Q: The target is a PilZ domain-containing protein from Eubacteriales: MLEKRKHKRLKMEHALELARLNADGTADGGVVNADILNISRGGVGFLSRKRLEVGSYYDTRISLFSREMIDAVLEIVHVEEQEKGYYYGGEFIGISDSDAVKIDIYQVFHDI

The starting design is a 68-residue minibinder: NPPRIPLSPGRRAELAEKHLAVVFSFIKEVPVSDRILRRLRDYLARYYSPAGVDEIIREVEAEAARLA

Predicted starting complex, target first:
């Protein structure tokens, strides 16, 4: 019974945009869009068809359920190959306290 | 889960304004249920006294009623 896959509803309500950072902190060109599977104030798990390097850093923008935007620097720390792309784990290394509050409050509302 | 932090009255008011602003943004799109209010109380208790939590929750309930 069920397929109560509540944790996967996040991908219906969120968008993750990533831009790779150069060593000097500037963006390295195009934006990669990805589907978020999970998020906490410590990091995010997401799917993408694009190849990203473990250990690389990205400036990210995340749209939450309430249309609140999160800006954070993400480090890719884990990758798993999937049938049609990759699952990545990323850790936030640059997120403001106010943006972290947004994630906390989102998690209060998420279990509806 | 951070422990309760002793804050000056001015800093506590600033934190409460941040929490309220974020909650107000979310309740524009999500109806507030009793379950959500209870979870919000549990979260806010990390930062505020019971009286402080009650004040914030009353503000949230009033805004939710206005939006309904």
């Amino acid at each position: 019974m069920l397929e109560k896959r509540k944790h996967k509803r996040l991908k219906m309500e969120h968008a993750l945009e990533l831009a790779r950072l150069n060593a000097d902190g500037t963006a390295d060109g195009g934006v990669v869009n990805a589907d978020i599977l999970n998020i906490s104030r410590g990091g995010v798990g997401f799917l993408s068809r694009k190849r990203l390097e473990v250990g690389s850093y990205y400036d990210t923008r995340i749209s939450l359920f309430s249309r609140e935007m999160i800006d954070a620097v993400l480090e890719i720390v884990h990758v798993e190959e999937q049938e049609k792309g990759y699952y990545y784990g990323g850790e936030f290394i640059g997120i403001s306290d106010s943006d972290a509050v947004k994630i906390d409050i989102y998690q209060v509302f998420h279990d509806i | 889960n951070p422990p309760r932090i002793p804050l000056s009255p001015g800093r506590r008011a600033e934190l409460a304004e941040k929490h309220l602003a974020v909650v107000f943004s979310f309740i524009k799109e999500v109806p507030v249920s009793d379950r959500i209010l209870r979870r919000l109380r549990d979260y806010l208790a990390r930062y505020y006294s019971p009286a402080g939590v009650d004040e914030i929750i009353r503000e949230v309930e009033a805004e939710a009623a206005r939006l309904a």

A: All structures and outcomes here are likely but unverified computed predictions, not measurements.

Q: Does binding survive H19Q/I27M intact?

A: Yes, and it is predicted to improve. In the binder's first helix, Q19 lies against target I105, whereas histidine met V101. M27 keeps isoleucine's contact with target F109, which binder V23 and V32 now also reach. Binder Y43 loses its hydrogen bond to target D104. Fuller burial of F109 may explain the gain, though neither mutation can be credited alone. This becomes the working design.

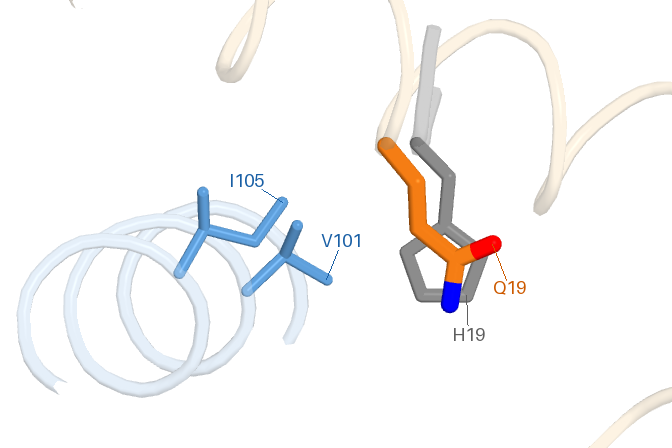
H19Q beside target V101 and I105, with the old side chain gray, the new one orange and target residues blue. The close-ups each come from a single predicted structure, whose polar contacts are dashed; only those that persist from model to model count as bonds in the text.

Q: Assess whether L15Y/V32W/I36L/L40R damages binding to the target.

A: It does; predicted binding suffers greatly, and the binder cannot be placed reliably. Binder L15 only grazed target V101, but V32 in the loop and I36 in the second helix covered F109, and L40 covered V108. A bulky tryptophan or a charged arginine could plausibly disrupt that hydrophobic patch. The variant is dropped.

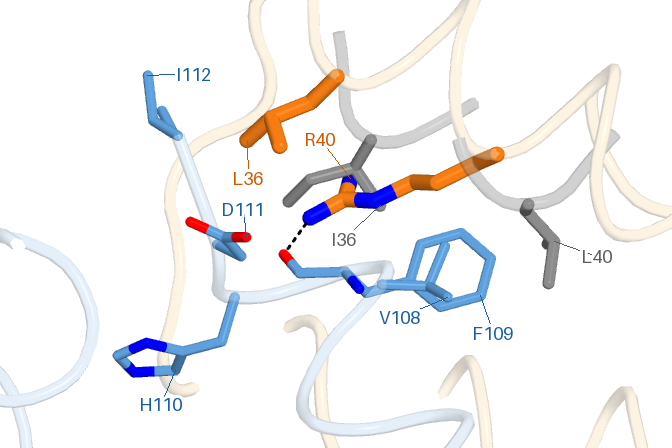
I36L and L40R with target V108, F109 and D111.

Q: Characterise the effect of K18M/I36D on binding to the target.

A: Unfavourable: predicted binding suffers. Binder M18 settles against target S98 and V101, where lysine only brushed V101. But D36 hardly reaches target F109, which isoleucine covered, and binder Q19 and M27 lose their contacts with target I105 and F109. A short, charged side chain beside an aromatic ring is the likelier problem. Neither mutation is kept.

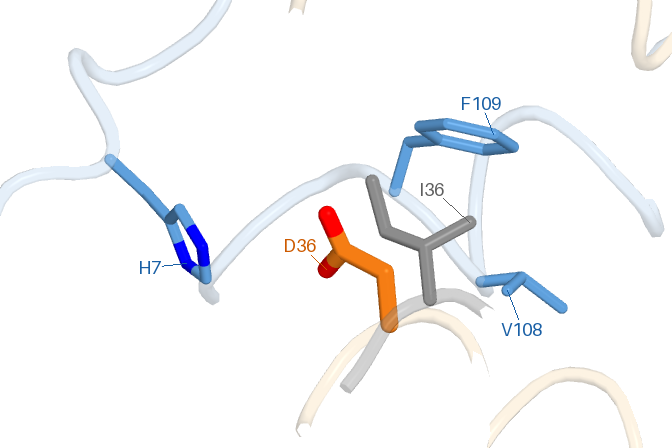
I36D with target V108 and F109.

Q: Does Q19P/R35N help or hurt?

A: It hurts, in the prediction. Binder P19 leaves target I105 and only skims V101, and proline tends to distort a helix. In the second helix, N35 gives up arginine's salt bridge to target D111. Binder R39 loses its hydrogen bond to the target's Q107 backbone, although Y43 regains its bond to D104. The working design stands.

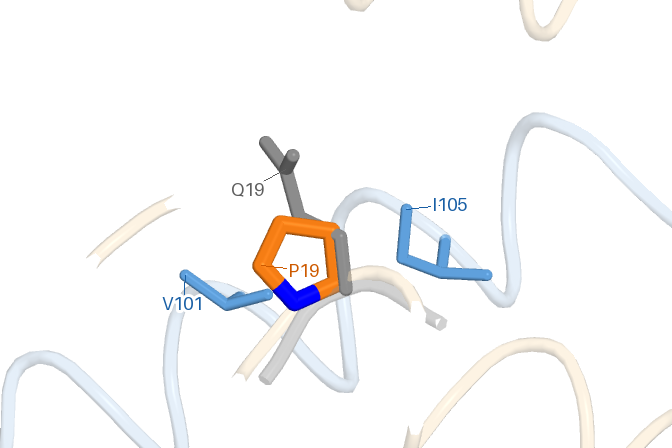
Q19P with target V101 and I105.

Q: Does binding survive F26L/E29D intact?

A: Yes, it is predicted to stay about the same. Binder L26, in the first helix, still meets target F65, I105, Y106 and F109, but lacks phenylalanine's reach to L64 and E68. D29 keeps glutamate's hydrogen bond to target S66 and adds one to its backbone, while leaving F65. Binder S25 loses its bond to target E68, and V30 its contact with F65. Gains and losses may cancel, and the pair is not adopted.

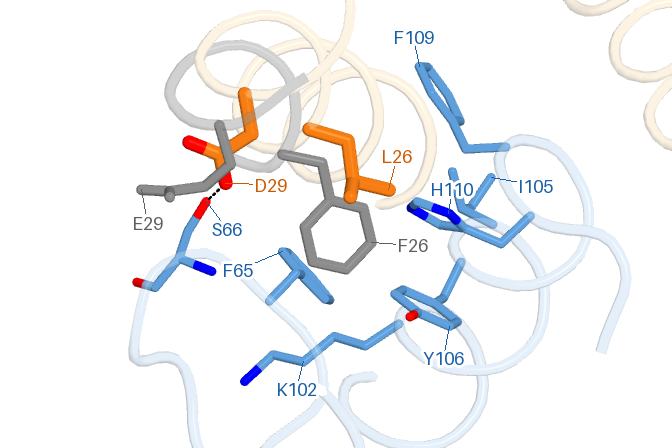
F26L and E29D with target F65, S66, I105, Y106 and F109.

Q: Assess whether E29H/V32L/R39H/Y43R damages binding to the target.

A: It does; modelled binding falls sharply. Binder H29 bonds to target E13 instead of S66, and L32 loses valine's contact with F109. H39 rests against target V108, without arginine's salt bridge to D111 or its bonds to the Q107, V108 and H110 backbone. R43 pairs with target D104 and bonds to Q107, but abandons tyrosine's contact with I105. The new polar contacts apparently cannot repay these losses, and the variant is discarded.

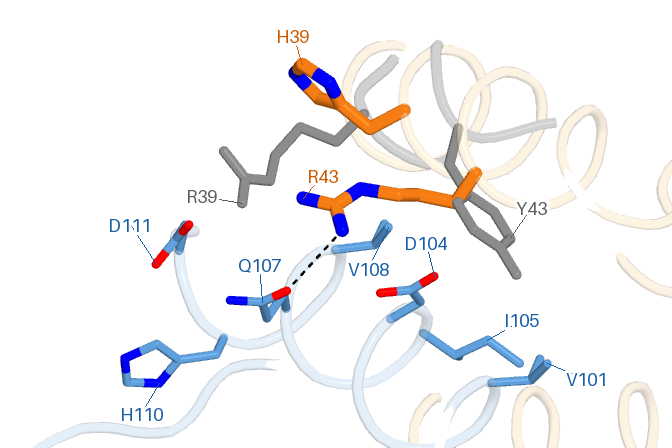
Y43R and R39H with target D104, I105, Q107, V108 and D111.

Q: Characterise the effect of R35S on binding to the target.

A: Neutral: predicted binding is essentially unaltered. Serine cannot make arginine's salt bridge to target D111, and binder R39 again loses its bond to the Q107 backbone. Both appear dispensable, which points to proline as the main problem in Q19P/R35N. The working design keeps R35.

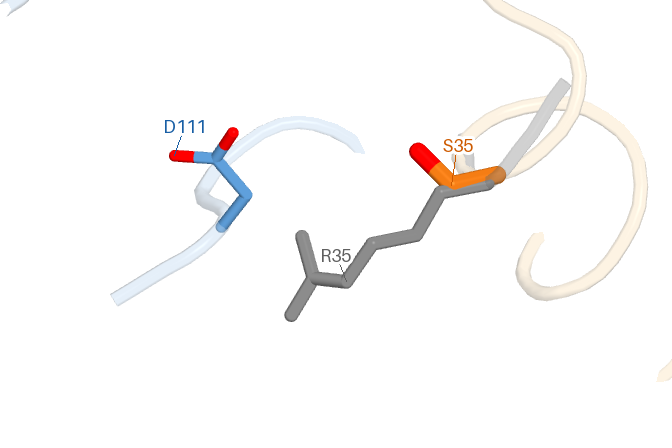
R35S with target D111.

Q: Does E29D alone help or hurt?

A: It is predicted to help. At the end of the binder's first helix, aspartate preserves glutamate's contact with target F65 and hydrogen bond to S66, then adds a bond to the S66 backbone and a salt bridge with R67. The shorter acid seems to fit this target loop better. The result also suggests that F26L offset this benefit earlier. E29D joins the working design.

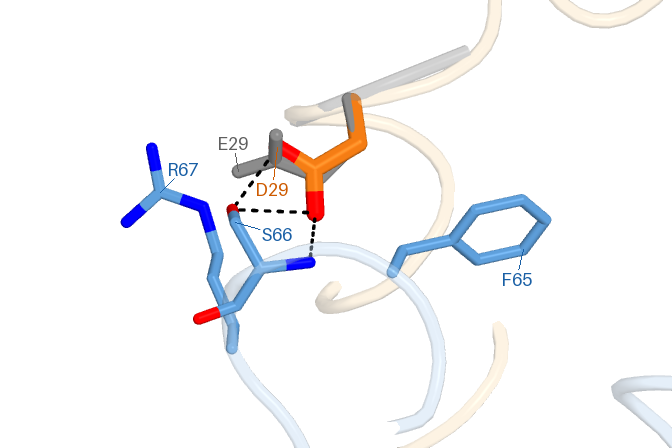
E29D with target F65, S66 and R67.

Q: Does binding survive N1E/L15I/D29L/Y43L intact?

A: No, it is predicted to weaken greatly. Binder L29 still touches target F65 but cannot form aspartate's bonds to S66 and R67, a likely cost. L43 retains tyrosine's contacts with target D104, I105 and V108. Binder position 1 stays off the interface, and I15 loses leucine's faint contact with target V101. Binder Q19, K28 and V30 also slip from target I105, R67 and F65, respectively. Nothing is carried forward.

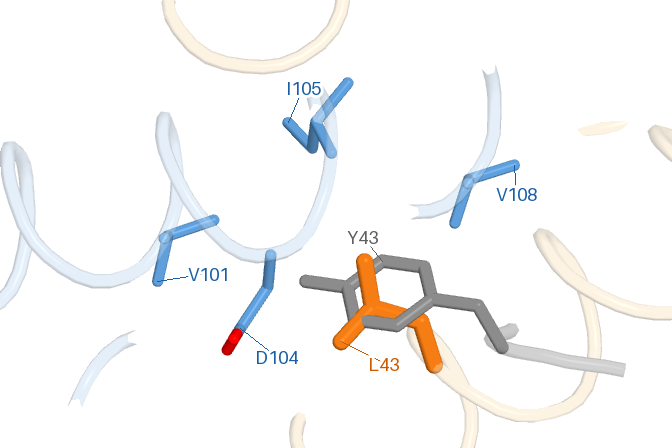
Y43L with target D104, I105 and V108.

Q: Assess whether V30A damages binding to the target.

A: It doesn't; computed binding is stable. In the binder's loop, alanine touches target F65 and F109 just as valine did, so a small nonpolar side chain seems sufficient. Binder K28 now sits near the like charge of target R67, with no evident net penalty. V30 stays.

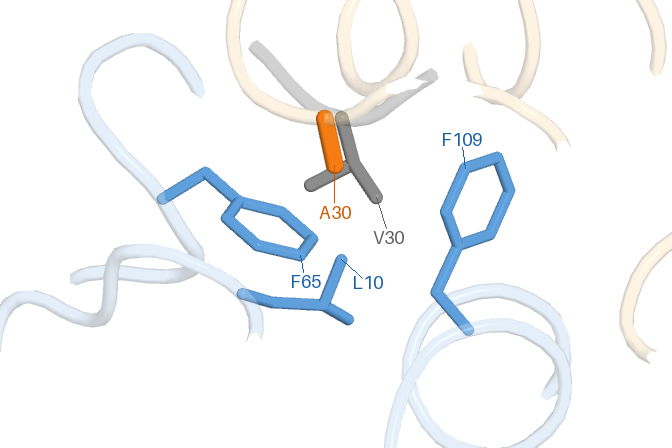
V30A with target F65 and F109.

Q: Characterise the effect of N1P/V22A/K28P/A51R on binding to the target.

A: Unfavourable: predicted binding declines. Binder positions 1 and 51 are away from the interface before and after. A22 still meets target K102 and I105, with less bulk than valine, and P28 still meets R67. However, binder Q19 leaves target I105, and D29 loses its bond to the S66 backbone. Proline may strain the first helix, or alanine may fill the space poorly. The variant is set aside.

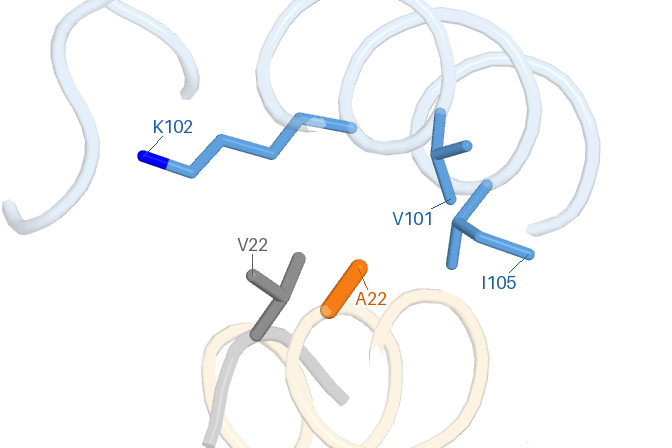
V22A with target V101, K102 and I105.

Q: Does F26R help or hurt?

A: It hurts badly, according to the prediction. Binder R26 forms a salt bridge with target E68 and still touches F65 and F109, but loses phenylalanine's contacts with L64, I105 and Y106. Binder Q19 comes off target I105, and D29 off F65 and the S66 backbone, while Y43 regains its bond to D104. This largely hydrophobic pocket appears to tolerate leucine far better than a charge. F26 remains.

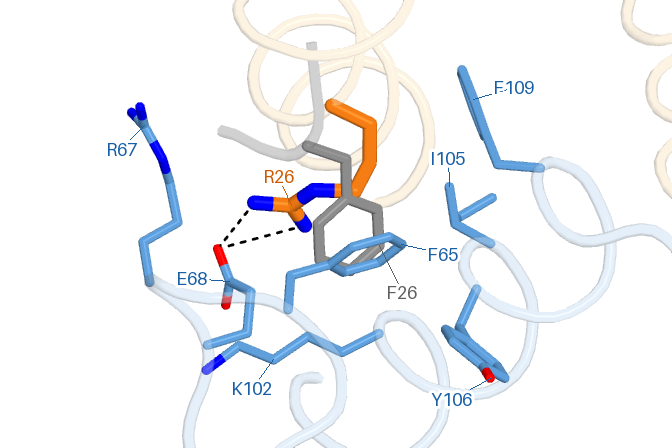
F26R with target F65, E68, I105, Y106 and F109.

Q: Does binding survive K18R/E59K intact?

A: Yes, it is expected to be about unchanged. Binder R18 only brushes target V101, as lysine did, and position 59 in the third helix is off the interface with either charge. Neither mutation is retained.

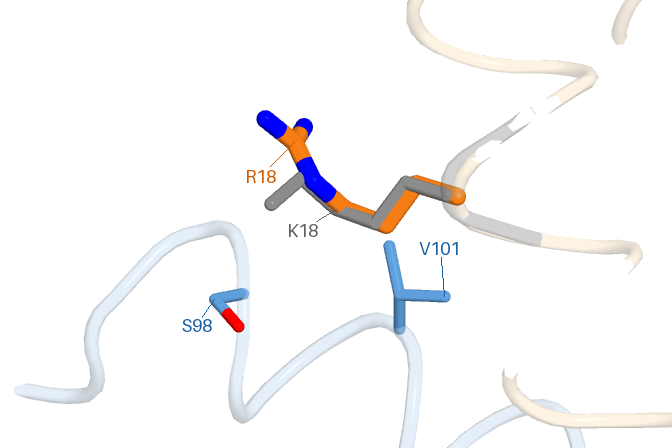
K18R with target S98 and V101.

Q: Assess whether N1S/R11E/K28S/S49E damages binding to the target.

A: It doesn't; predicted binding improves. Binder S28 keeps lysine's contact with target R67 and adds a hydrogen bond to it, although binder D29 loses its salt bridge there. Binder positions 1, 11 and 49 have no lasting target contact before or after. Removing a positive charge beside R67 may help, but the other mutations also make the binder more negative and could contribute. All of them enter the working design.

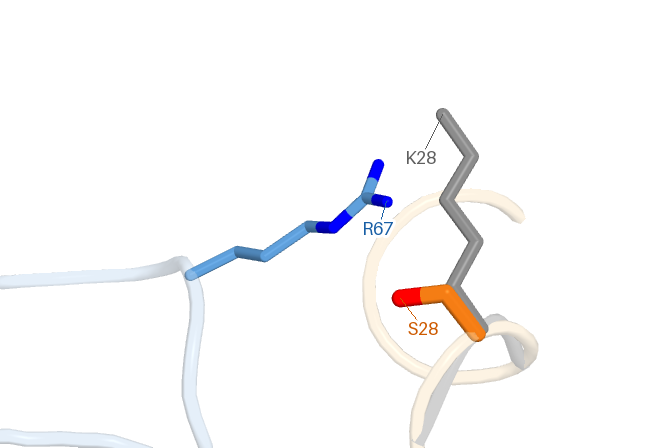
K28S with target R67.

Q: Characterise the effect of S25I on binding to the target.

A: Unfavourable: modelled binding weakens. Isoleucine still touches target E68 but has no hydroxyl to make serine's hydrogen bond. Binder S28 also loses its bond to target R67, and D29 one to S66. A bulky nonpolar group seems to unsettle this polar edge of the first helix, so S25 is kept.

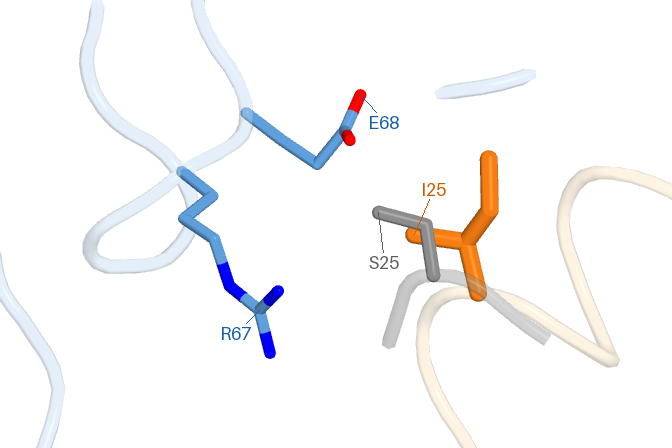
S25I with target R67 and E68.

Q: Does L15V/F26H/M27E/L40P help or hurt?

A: It is predicted to hurt severely, and no dependable bound arrangement emerges. Binder L15 was marginal, but F26 filled the target's hydrophobic pocket, M27 covered F109 and L40 covered V108. Polar replacements at 26 and 27 and a proline within the second helix could each be damaging. The working design is unchanged.

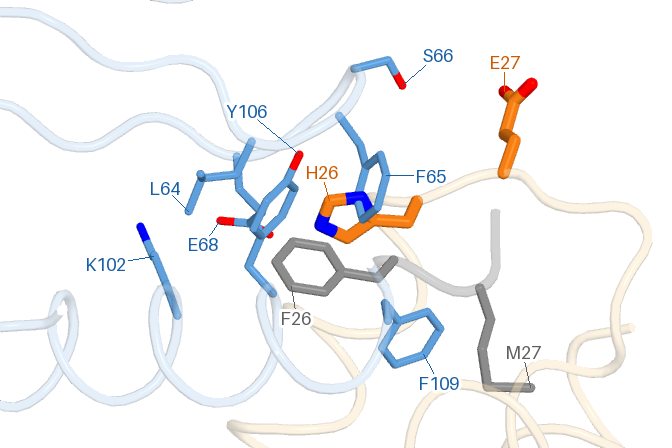
F26H and M27E, laid onto the working design's pose, with target F65, Y106 and F109.

Q: Does binding survive E17R/Q19H/D29E/E49S intact?

A: No, it is predicted to weaken. Binder H19 returns from target I105 to V101. E29 keeps a hydrogen bond to target S66 but loses the backbone bond, consistent with the earlier advantage of aspartate. Binder positions 17 and 49 remain off the interface, and Y43 regains its bond to target D104 without rescuing the variant. It is not adopted.

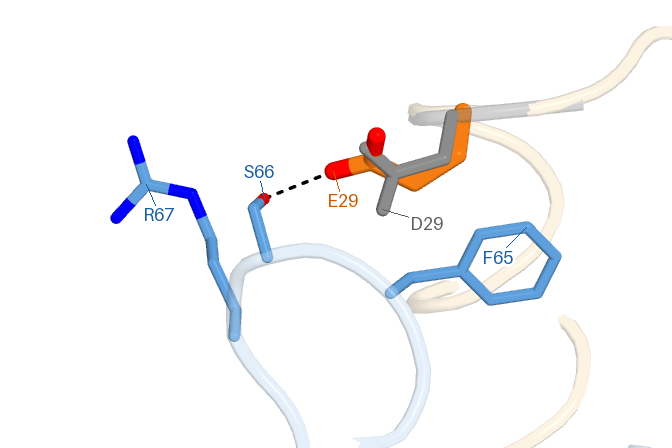
D29E with target F65, S66 and R67.

Q: Which design is best overall?

A: The one carrying N1S/R11E/H19Q/I27M/K28S/E29D/S49E, predicted to bind far better than the start, with a confidently modelled interface: SPPRIPLSPGERAELAEKQLAVVFSFMSDVPVSDRILRRLRDYLARYYEPAGVDEIIREVEAEAARLA

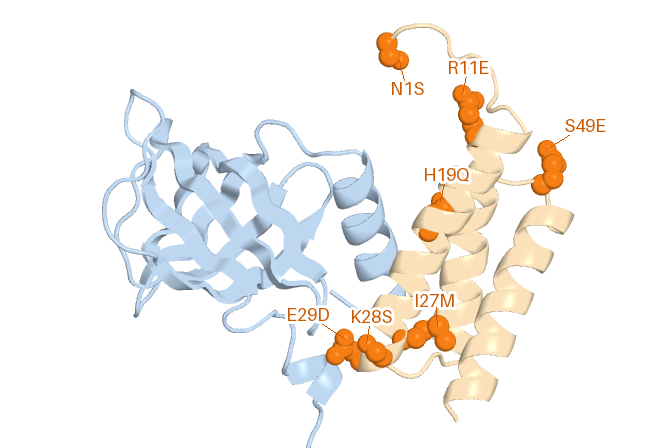
The whole final complex, with the target pale blue, the binder pale orange and side chains that differ from the start as orange spheres.

Q: What does this target want from a binder?

A: The predictions favor hydrophobic cover for target F65, I105, Y106, V108 and F109. Binder F26 is central, supported by V22, V23, M27, V32, I36, L40 and Y43, with Q19 also against I105. Position 30 can be valine or alanine.

Along the target's S66–E68 stretch, they favor short polar side chains: binder S25 for E68, S28 for R67 and D29 for S66. At the other edge, binder R39 pairs with target D111, though its value is never isolated. Binder R35's salt bridge seems optional, and Y43's hydrogen bond to target D104 does not track with better designs.

The predictions argue against a charge at binder position 26 and a bulky nonpolar residue at 25. With less certainty, because these came alongside other mutations, they also disfavor charges at 27, 36 and 40, loss of the acid at 29, and prolines in the two contacting helices.